# Fitting a minibinder to a Copia-like N-terminal domain

How do you grip a helical surface where greasy side chains sit among amides and charged groups? A binder has to cover the hydrophobic parts without stranding polar groups that were comfortable in water. That is the problem posed by this site on a retrotransposon Copia-like N-terminal domain-containing protein from asterids.

The target sequence, which may be just one domain: MSPYYLYASGNPGQIYVSELLHDGNYGEWVNDMANALFAKNKIEFVDGTIQKPAANSPDLGHWMRGDAMVKGWLKSAMDKEIRSSVRYAKTAREIWVDLEERFGKVNAPRAYD

The starting 63-residue minibinder: SNFDYSYDNYKLLMGLLKEVKKTGATTFEEIKALAKEVVAELGIDMTEEEIDAFVKKFAKNLQ

Computed backbone of the complex, before any changes:
Amino acid sequence: MSPYYLYASGNPGQIYVSELLHDGNYGEWVNDMANALFAKNKIEFVDGTIQKPAANSPDLGHWMRGDAMVKGWLKSAMDKEIRSSVRYAKTAREIWVDLEERFGKVNAPRAYD
Amino acid sequence: SNFDYSYDNYKLLMGLLKEVKKTGATTFEEIKALAKEVVAELGIDMTEEEIDAFVKKFAKNLQ
Repeated sequence: MSPYYLYASGNPGQIYVSELLHDGNYGEWVNDMANALFAKNKIEFVDGTIQKPAANSPDLGHWMRGDAMVKGWLKSAMDKEIRSSVRYAKTAREIWVDLEERFGKVNAPRAYD
Repeated sequence: SNFDYSYDNYKLLMGLLKEVKKTGATTFEEIKALAKEVVAELGIDMTEEEIDAFVKKFAKNLQ
């Protein structure tokens, strides 16, 4: 599979993943995506350390642009079925957590609860 | 579909980011000490040389 350069909505930028997310490759995909986001200084949009500012905050616009960019990168890096399943997520963080719940526990040995 | 290596690296990355932000670690030696703690806490199977290489790459991305 050829490498992908991804275009995020709102601001042109390139992010590299080796394959689109599908049922079998979450561990590789999430590692690639997290490293790419870290390199772009955007990991905070998925790791829970930054929250959407208040509606009257001077930071809201900047946050919304960053969130939209990361959401775009995530969706562009998914196969069509998975992309459709996260279509209505409000934030990049919501997508990230949803993917981890769906795919991350399959990687755990005998996860149950 | 072999997740053992890549997913472990992902967990280490996220754990190390959390510890670095929490502690304010900035030097290679501080970050390496945190990485060793995260590796141990998560039960990740890495050699000293692998941890060293990981931290070198991590520190590069912090700049």

All structures and binding effects here come from calculation, not experiment. Each mutant is built on the best design so far, the incumbent, and compared with it. Mutations are always in the binder.

## 1. N9V+L17A

Both positions are in the binder's first helix, where Asn9 grazes target Asn31 and Leu17 rests against target Phe38 and Ile43. Against the incumbent, this mutant is predicted to bind more weakly.

Val9 still grazes Asn31, but Ala17 hardly reaches Phe38 and loses Ile43. Binder Tyr7 gains a hydrogen bond to target Glu100, while binder Tyr10 loses its backbone hydrogen bond with Asn31 and binder Lys21 its salt bridge to Asp47. Lost hydrophobic cover is a plausible cause, though neither mutation is tested alone.

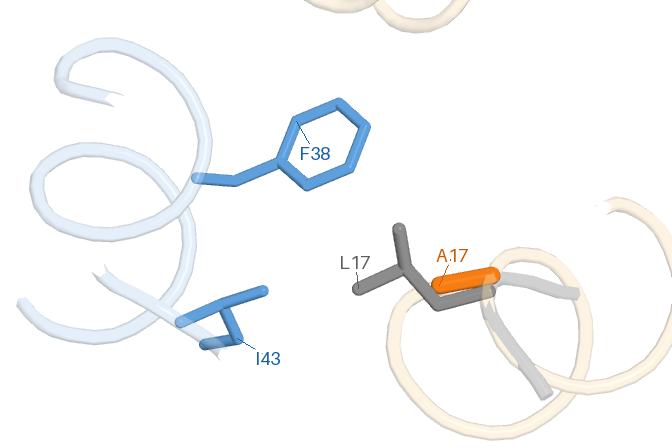
L17A beside target Phe38 and Ile43, with the old side chain gray, the new one orange and target residues blue. Only one of the repeated predictions is pictured each time, with dashes for its possible hydrogen bonds; a bond that most other predictions lack is treated as absent in the text.

## 2. S1Y+N61L

Ser1, at the binder's tip, has no lasting target contact, and Asn61, in the third helix, lies against target Phe38 and Ala39. With S1Y+N61L, predicted binding goes down.

Tyr1 finds no partner and Leu61 keeps the same neighbours. Binder Lys21 loses its links to target Asp47 and Thr49, but the local contacts don't explain why.

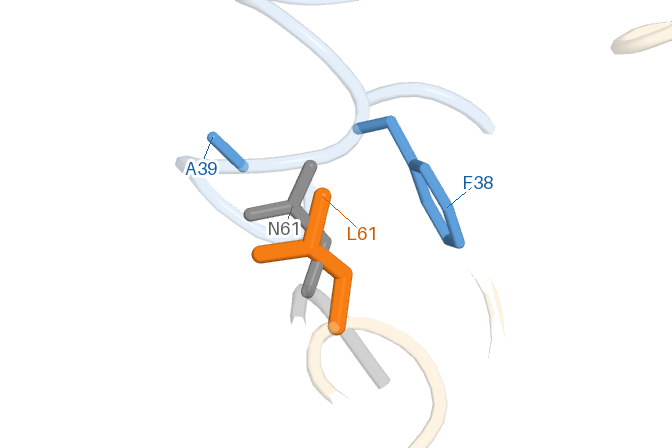
N61L with target Phe38 and Ala39.

## 3. F3L+L17V

Phe3, early in the first helix, covers target Tyr26 and Gly27, while Leu17 meets Phe38 and Ile43. F3L+L17V leaves modelled binding about as it is.

Leu3 only brushes target Glu28, and Val17 keeps Phe38 without Ile43. Apparently neither the ring at 3 nor leucine's full reach at 17 is essential. The incumbent stays.

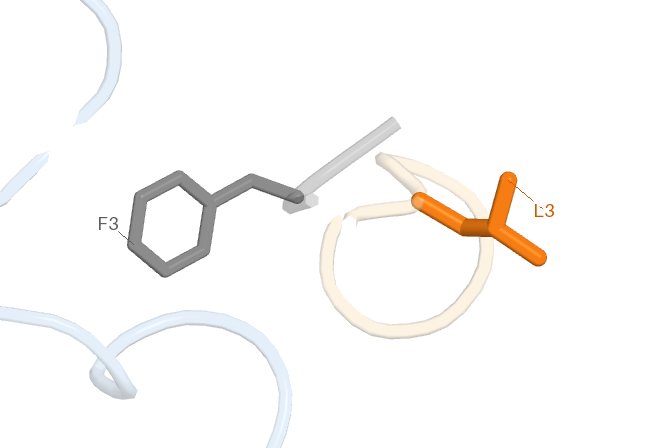
F3L, with the old binder overlaid on the new pose and no target residue near enough to draw.

## 4. S6A+K21R

Ser6 sits against target Glu28. Further along the first helix, Lys21 forms salt bridges with target Glu44 and Asp47 and a hydrogen bond to Thr49. S6A+K21R is a predicted gain for binding and becomes the incumbent.

Ala6 touches both Glu28 and Asn31. Arg21 keeps the Asp47 bridge and lies against Thr49, giving up Glu44. Alanine favors helices, and arginine's flat guanidinium pairs well with a carboxylate, so either mutation could be responsible.

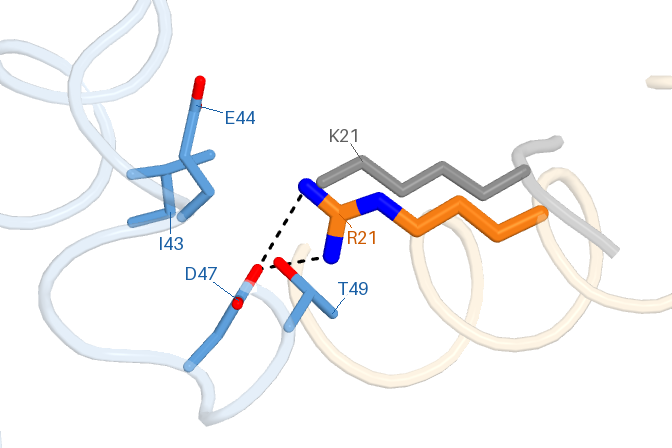
K21R among target Ile43, Glu44, Asp47 and Thr49.

## 5. Y7D

Tyr7, in the first helix, spreads over target Tyr26, Gly27, Val30 and Ala108. Relative to the incumbent, Y7D sharply lowers predicted affinity.

Asp7 barely reaches Gly27, and a new hydrogen bond from binder Asn9 to target Asn35 does not compensate. Glycine leaves a shallow surface that a broad ring can cover, and a short carboxylate probably cannot do that job.

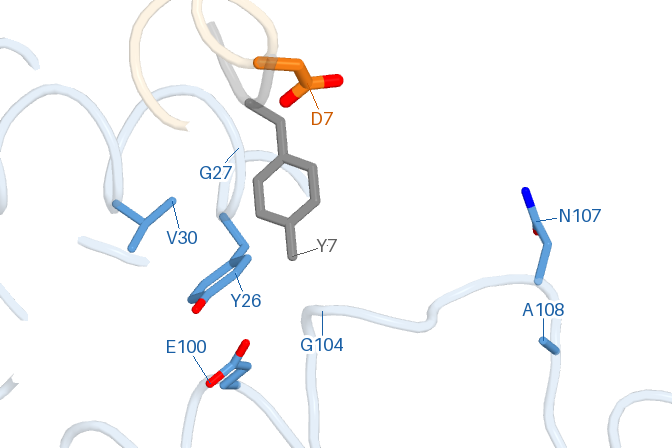
Y7D with nearby target residues including Tyr26, Gly27, Val30 and Ala108.

## 6. Y10E+L62Y

Tyr10, midway along the first helix, contacts target Val30, Asn31, Ala34 and Trp96, with a hydrogen bond to Trp96 and a backbone one with Asn31. Leu62, in the third helix, touches target Phe38. Y10E+L62Y makes computed binding much weaker.

Tyr62 still meets Phe38. Glu10 keeps Val30 and Asn31 but loses the hydrogen bonding and puts negative charge near target Glu100, making it the likelier culprit. Binder Tyr7 also leaves Val30, although it and binder Asp4 pick up target Lys105.

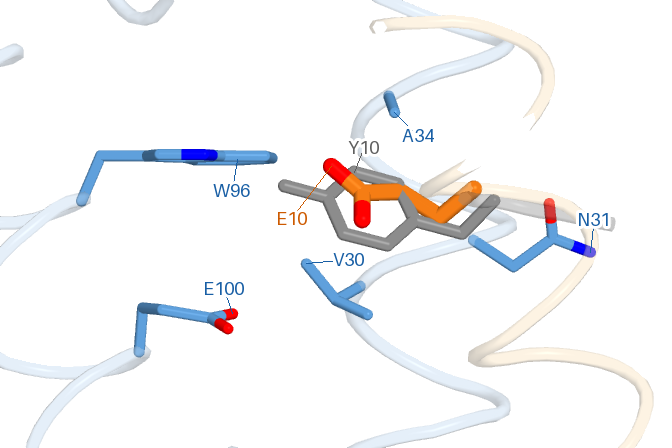
Y10E with target Val30, Asn31, Ala34, Trp96 and Glu100.

## 7. M46K

Met46 lies in a binder loop and makes no persistent contact with the target. Set against the incumbent, the M46K mutant is predicted to bind more tightly, and it takes over.

Lys46 makes no lasting contact either. Binder Phe3 gains a backbone hydrogen bond with target Glu28, but the contacts offer no clear route from this loop to the improvement.

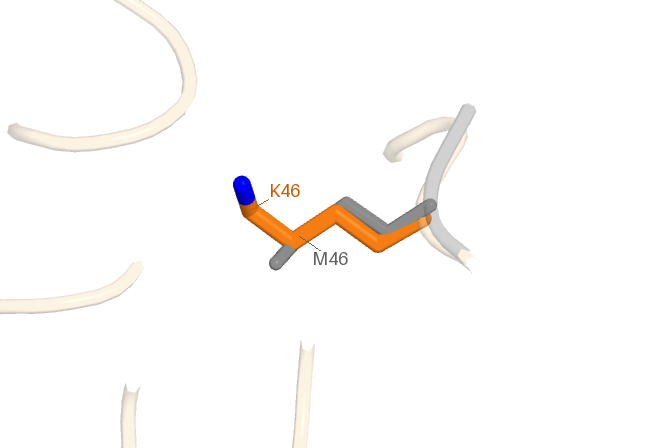
M46K, with no target residue close enough to draw.

## 8. F3D+K22E

Phe3 now touches target Asn25, Tyr26, Gly27 and Ala108, besides its backbone bond with Glu28. Lys22, in the first helix, has no regular partner on the target. With F3D+K22E, predicted binding goes up, and both mutations are carried forward.

Asp3 sits against Asn25 and Gly27, hydrogen-bonds to the backbone of Gly27 and Glu28, and forms a salt bridge with target Lys105. Backbone NH groups at the start of a helix welcome a carboxylate, which may outweigh repulsion from the Glu28 side chain. Glu22 stays off the interface, though it could contribute indirectly.

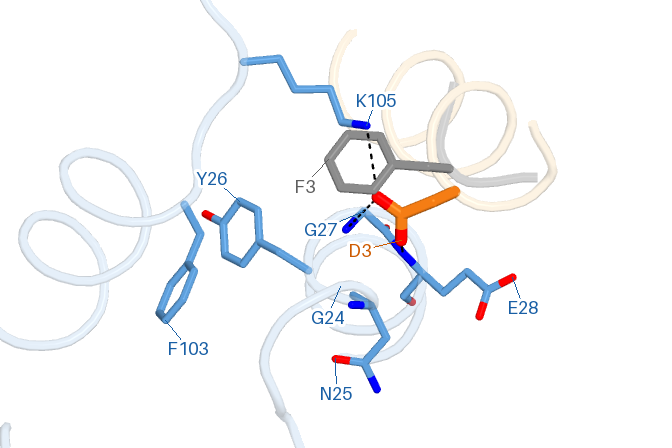
F3D with target residues including Asn25, Gly27, Glu28 and Lys105.

## 9. L13Y+R21Y

Leu13, in the first helix, nestles against target Ala34, Asn35 and Phe38, while Arg21 pairs with Asp47 and touches Thr49. In the model, L13Y+R21Y greatly weakens binding.

The binder shifts position. Tyr13 keeps only Phe38, and Tyr21 has no steady partner. Binder Leu17 leaves Ile43, binder Phe58 leaves Phe38, and Tyr10 loses its backbone bond with target Asn31. Crowding at 13 and the missing charge at 21 are both plausible causes.

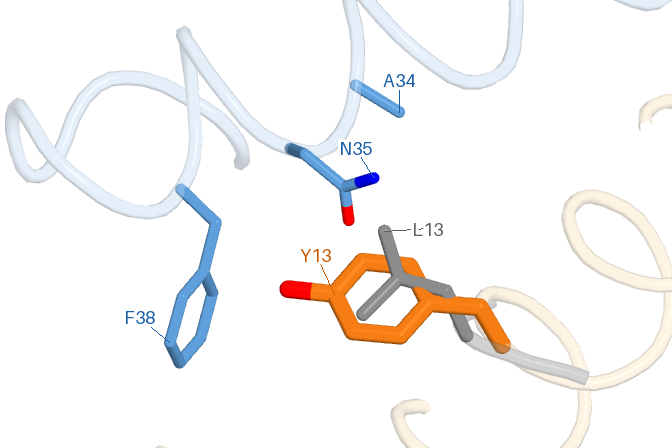
L13Y with target Ala34, Asn35 and Phe38.

## 10. Y7E+L13V

In this incumbent, Tyr7 covers target Tyr26, Gly27, Val30 and Lys105 and hydrogen-bonds to Glu100. Leu13 meets target Ala34, Asn35 and Phe38. Y7E+L13V is a large predicted loss for binding.

No reliable binding arrangement emerges, so there are no new contacts to read. Glutamate would replace a ring with a charge that repels Glu100, and valine is shorter than leucine and less suited to a helix. Either might be enough.

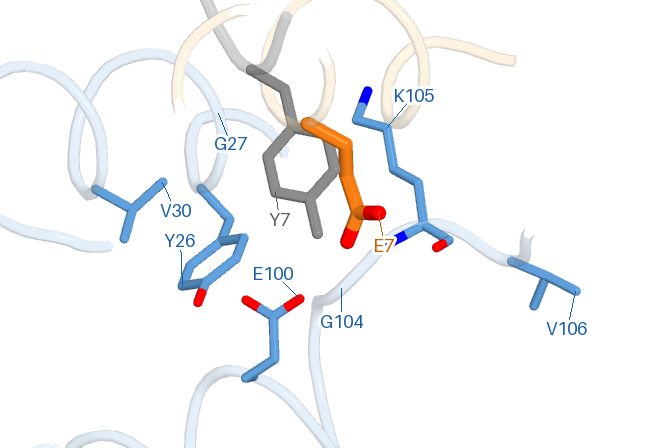
Y7E overlaid on the earlier pose, with target residues including Tyr26, Val30, Glu100 and Lys105.

## 11. Y7L+R21Y

These mutations replace Tyr7, on the target's Tyr26, Gly27 and Val30 patch, and Arg21, the partner of target Asp47. Compared with the incumbent, Y7L+R21Y lowers expected affinity drastically.

The model cannot place the binder with confidence. Leucine is hydrophobic but lacks tyrosine's flat face and hydroxyl. Since the charge at 21 also disappears, this mutant cannot tell us whether leucine alone would be tolerated.

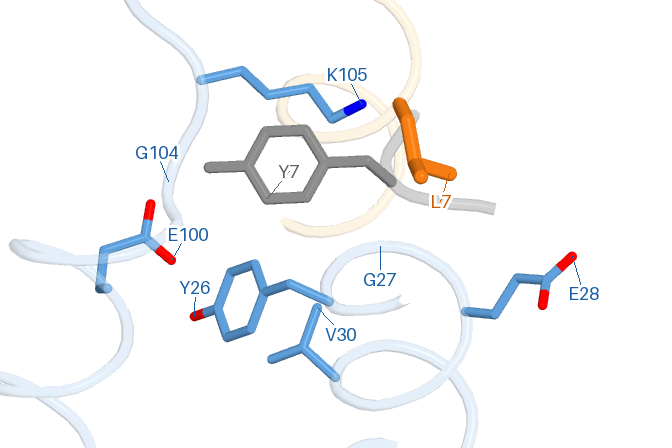
Y7L overlaid on the earlier pose, with target residues including Tyr26, Gly27, Val30 and Glu100.

## 12. M14K

Met14, in the first helix, lies against target Ile43 and Asp47. M14K makes essentially no difference to predicted binding.

Lys14 gives up those neighbours for a salt bridge with target Glu100. The new ion pair seems to roughly repay the lost packing, and the incumbent keeps methionine.

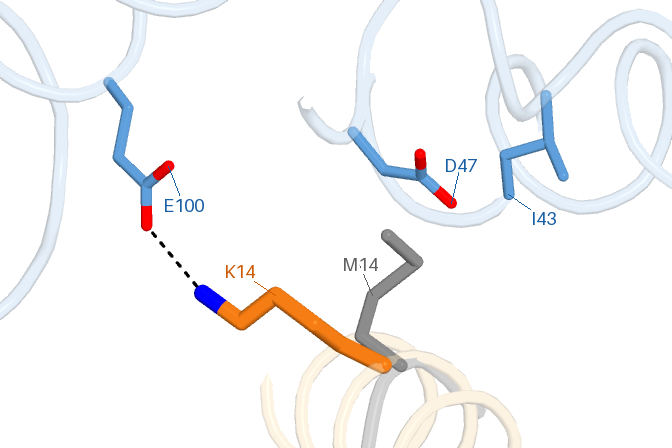
M14K with target Ile43, Asp47 and Glu100.

## 13. R21H

Arg21 reaches a target loop, pairing with Asp47 and resting on Thr49. Next to the incumbent, the R21H mutant is predicted to bind far more weakly.

No trustworthy pose is found. Histidine is shorter and mostly uncharged at neutral pH, so it probably cannot sustain the salt bridge. This single mutation fits the earlier pattern: lysine and arginine both reach Asp47, while the mutants with tyrosine here fare badly.

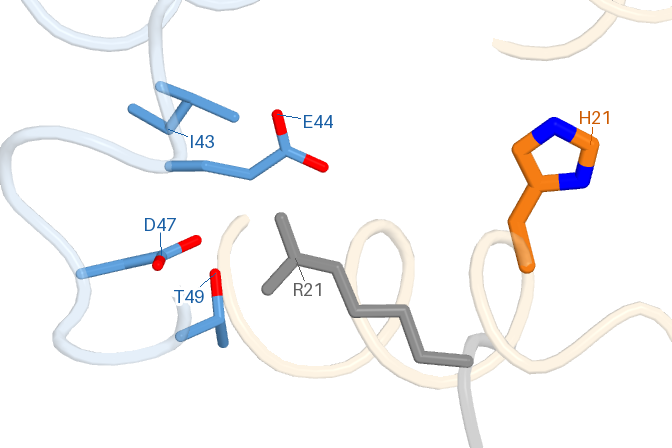
R21H overlaid on the earlier pose, with target Ile43, Glu44, Asp47 and Thr49.

## 14. D3Y+Y10W

Asp3 bonds to the target backbone at Gly27 and Glu28 and pairs with Lys105. Tyr10 sits among target Val30, Asn31, Ala34 and Trp96, hydrogen-bonding to the last. With D3Y+Y10W, computed binding drops steeply.

Tyr3 rests on Asn25, Tyr26 and Gly27 without those polar links. Trp10 keeps the backbone bond with Asn31 and touches Glu100, but loses Ala34 and the hydrogen bond to Trp96. Binder Ala6 gains Asn31 while Tyr7 slips off Val30, suggesting that the bulkier rings disturb the fit.

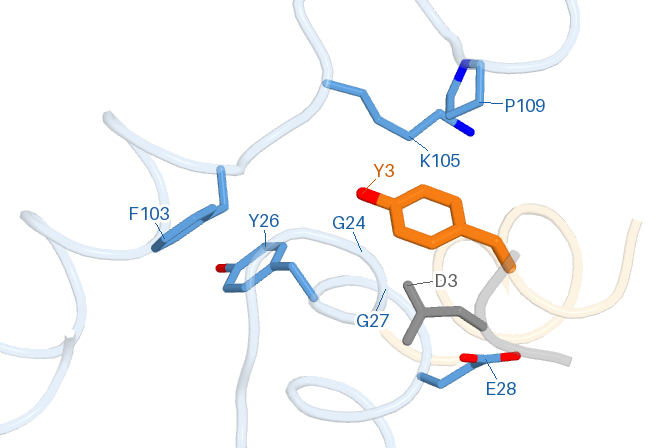
D3Y with target residues including Tyr26, Gly27, Glu28 and Lys105.

## 15. D3S+Y10F

This pair removes the Asp3 carboxylate, which engages target Gly27, Glu28 and Lys105, and the Tyr10 hydroxyl beside target Trp96. D3S+Y10F weakens predicted binding to the target.

Ser3 retains only a hydrogen bond to the Gly27 backbone. Phe10 keeps tyrosine's packing and its backbone bond with Asn31 but cannot hydrogen-bond to Trp96. With the ring's fit preserved, the lost polar interactions probably explain the drop, though their shares are unknown.

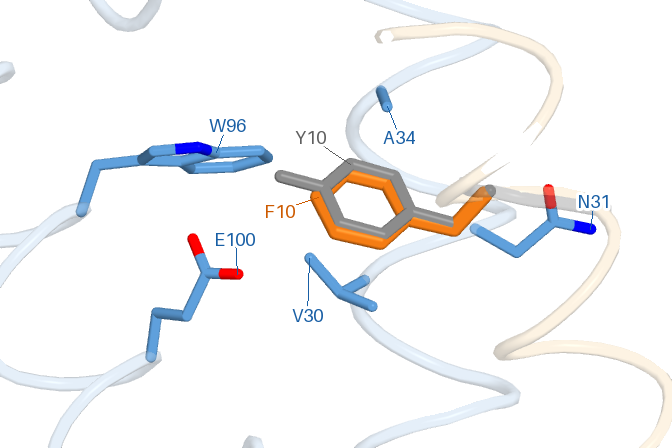
Y10F with target Val30, Asn31, Ala34, Trp96 and Glu100.

## 16. D3Y+K57Q

Asp3 holds the target's Gly27 and Glu28 backbone and Lys105, while Lys57, in the third helix, just brushes target Asn35. D3Y+K57Q is a loss for modelled binding.

Tyr3 lies along target Asn25 through Glu28 and hydrogen-bonds to the Gly27 backbone, but has no salt bridge. Gln57 loses touch with the target, and binder Ala6 gains Asn31. Charge seems more useful than bulk at 3. The milder drop than with D3Y+Y10W also suggests that Trp10 carries a cost of its own.

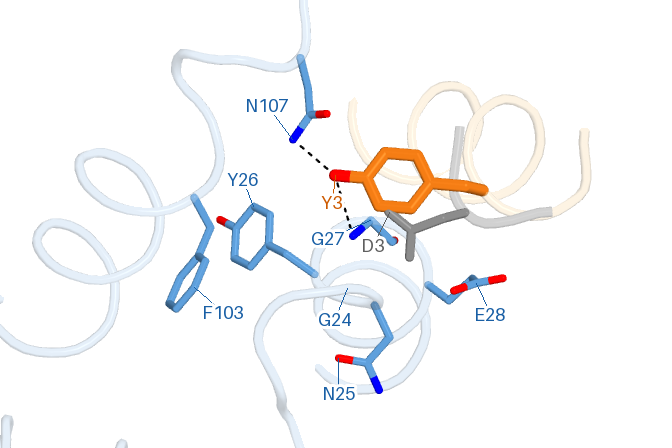
D3Y with target residues including Asn25, Tyr26, Gly27 and Glu28.

## 17. L13A

Leu13 fills the space beside target Ala34, Asn35 and Phe38. Taking the incumbent as baseline, L13A severely lowers predicted affinity.

The binder no longer settles into a convincing pose. Alanine suits helices, so lost hydrophobic bulk is the likely explanation. Together with the tyrosine and valine mutants, this suggests a space that leucine fits closely.

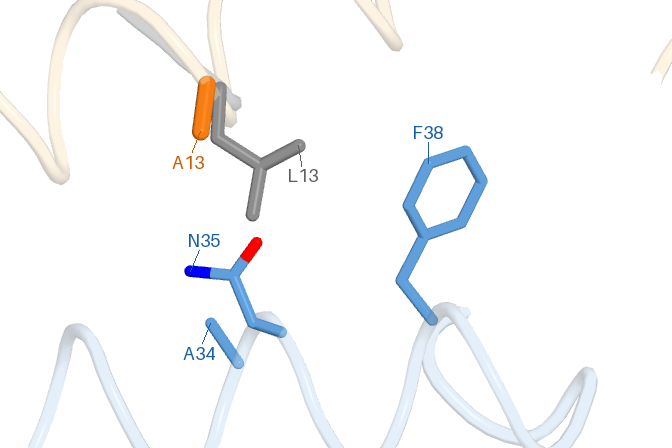
L13A overlaid on the earlier pose, with target Ala34, Asn35 and Phe38.

## What this target wants

The best design is mutant 8, carrying F3D+S6A+K21R+K22E+M46K. It is predicted to bind far better than the start, with a confidently modelled interface.

Its sequence: SNDDYAYDNYKLLMGLLKEVRETGATTFEEIKALAKEVVAELGIDKTEEEIDAFVKKFAKNLQ

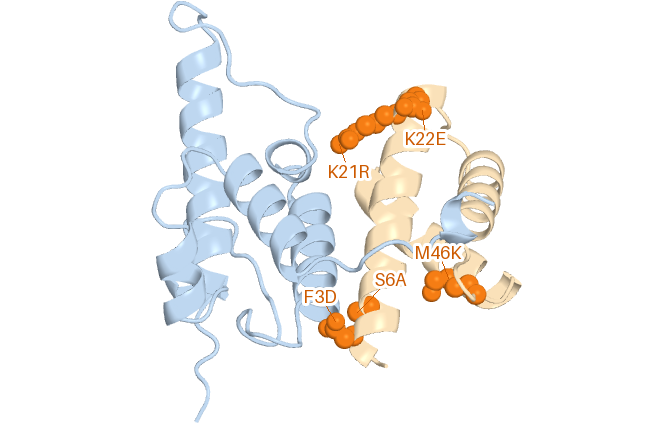
The final complex, with the target pale blue, the binder pale orange and side chains that differ from the start as orange spheres.

The predictions favor a first helix with a hydrophobic middle and a charged anchor at each end. At one end, binder Asp3 meets the target's Gly27 and Glu28 backbone and shares Lys105 with binder Asp4. At the other, position 21 needs a long, positive side chain for target Asp47.

Between them, the models prefer tyrosine at 7, covering target Tyr26, Gly27 and Val30, and at 10, hydrogen-bonding to Trp96. Binder Leu13 sits against target Phe38, joined by Leu17 and by Phe58, Asn61 and Leu62 from the third helix. Single mutations give the firmest support for Tyr7, Leu13 and Arg21. There is more latitude at 14, which accepts lysine, and apparently at 17, which accepts valine alongside F3L. Ala6, Glu22 and Lys46 arrive with predicted gains, but their roles remain uncertain.

The predictions argue against acids at 7 or 10 near target Glu100, tryptophan at 10, shrinking or enlarging Leu13, and giving up the charge at 3 or 21.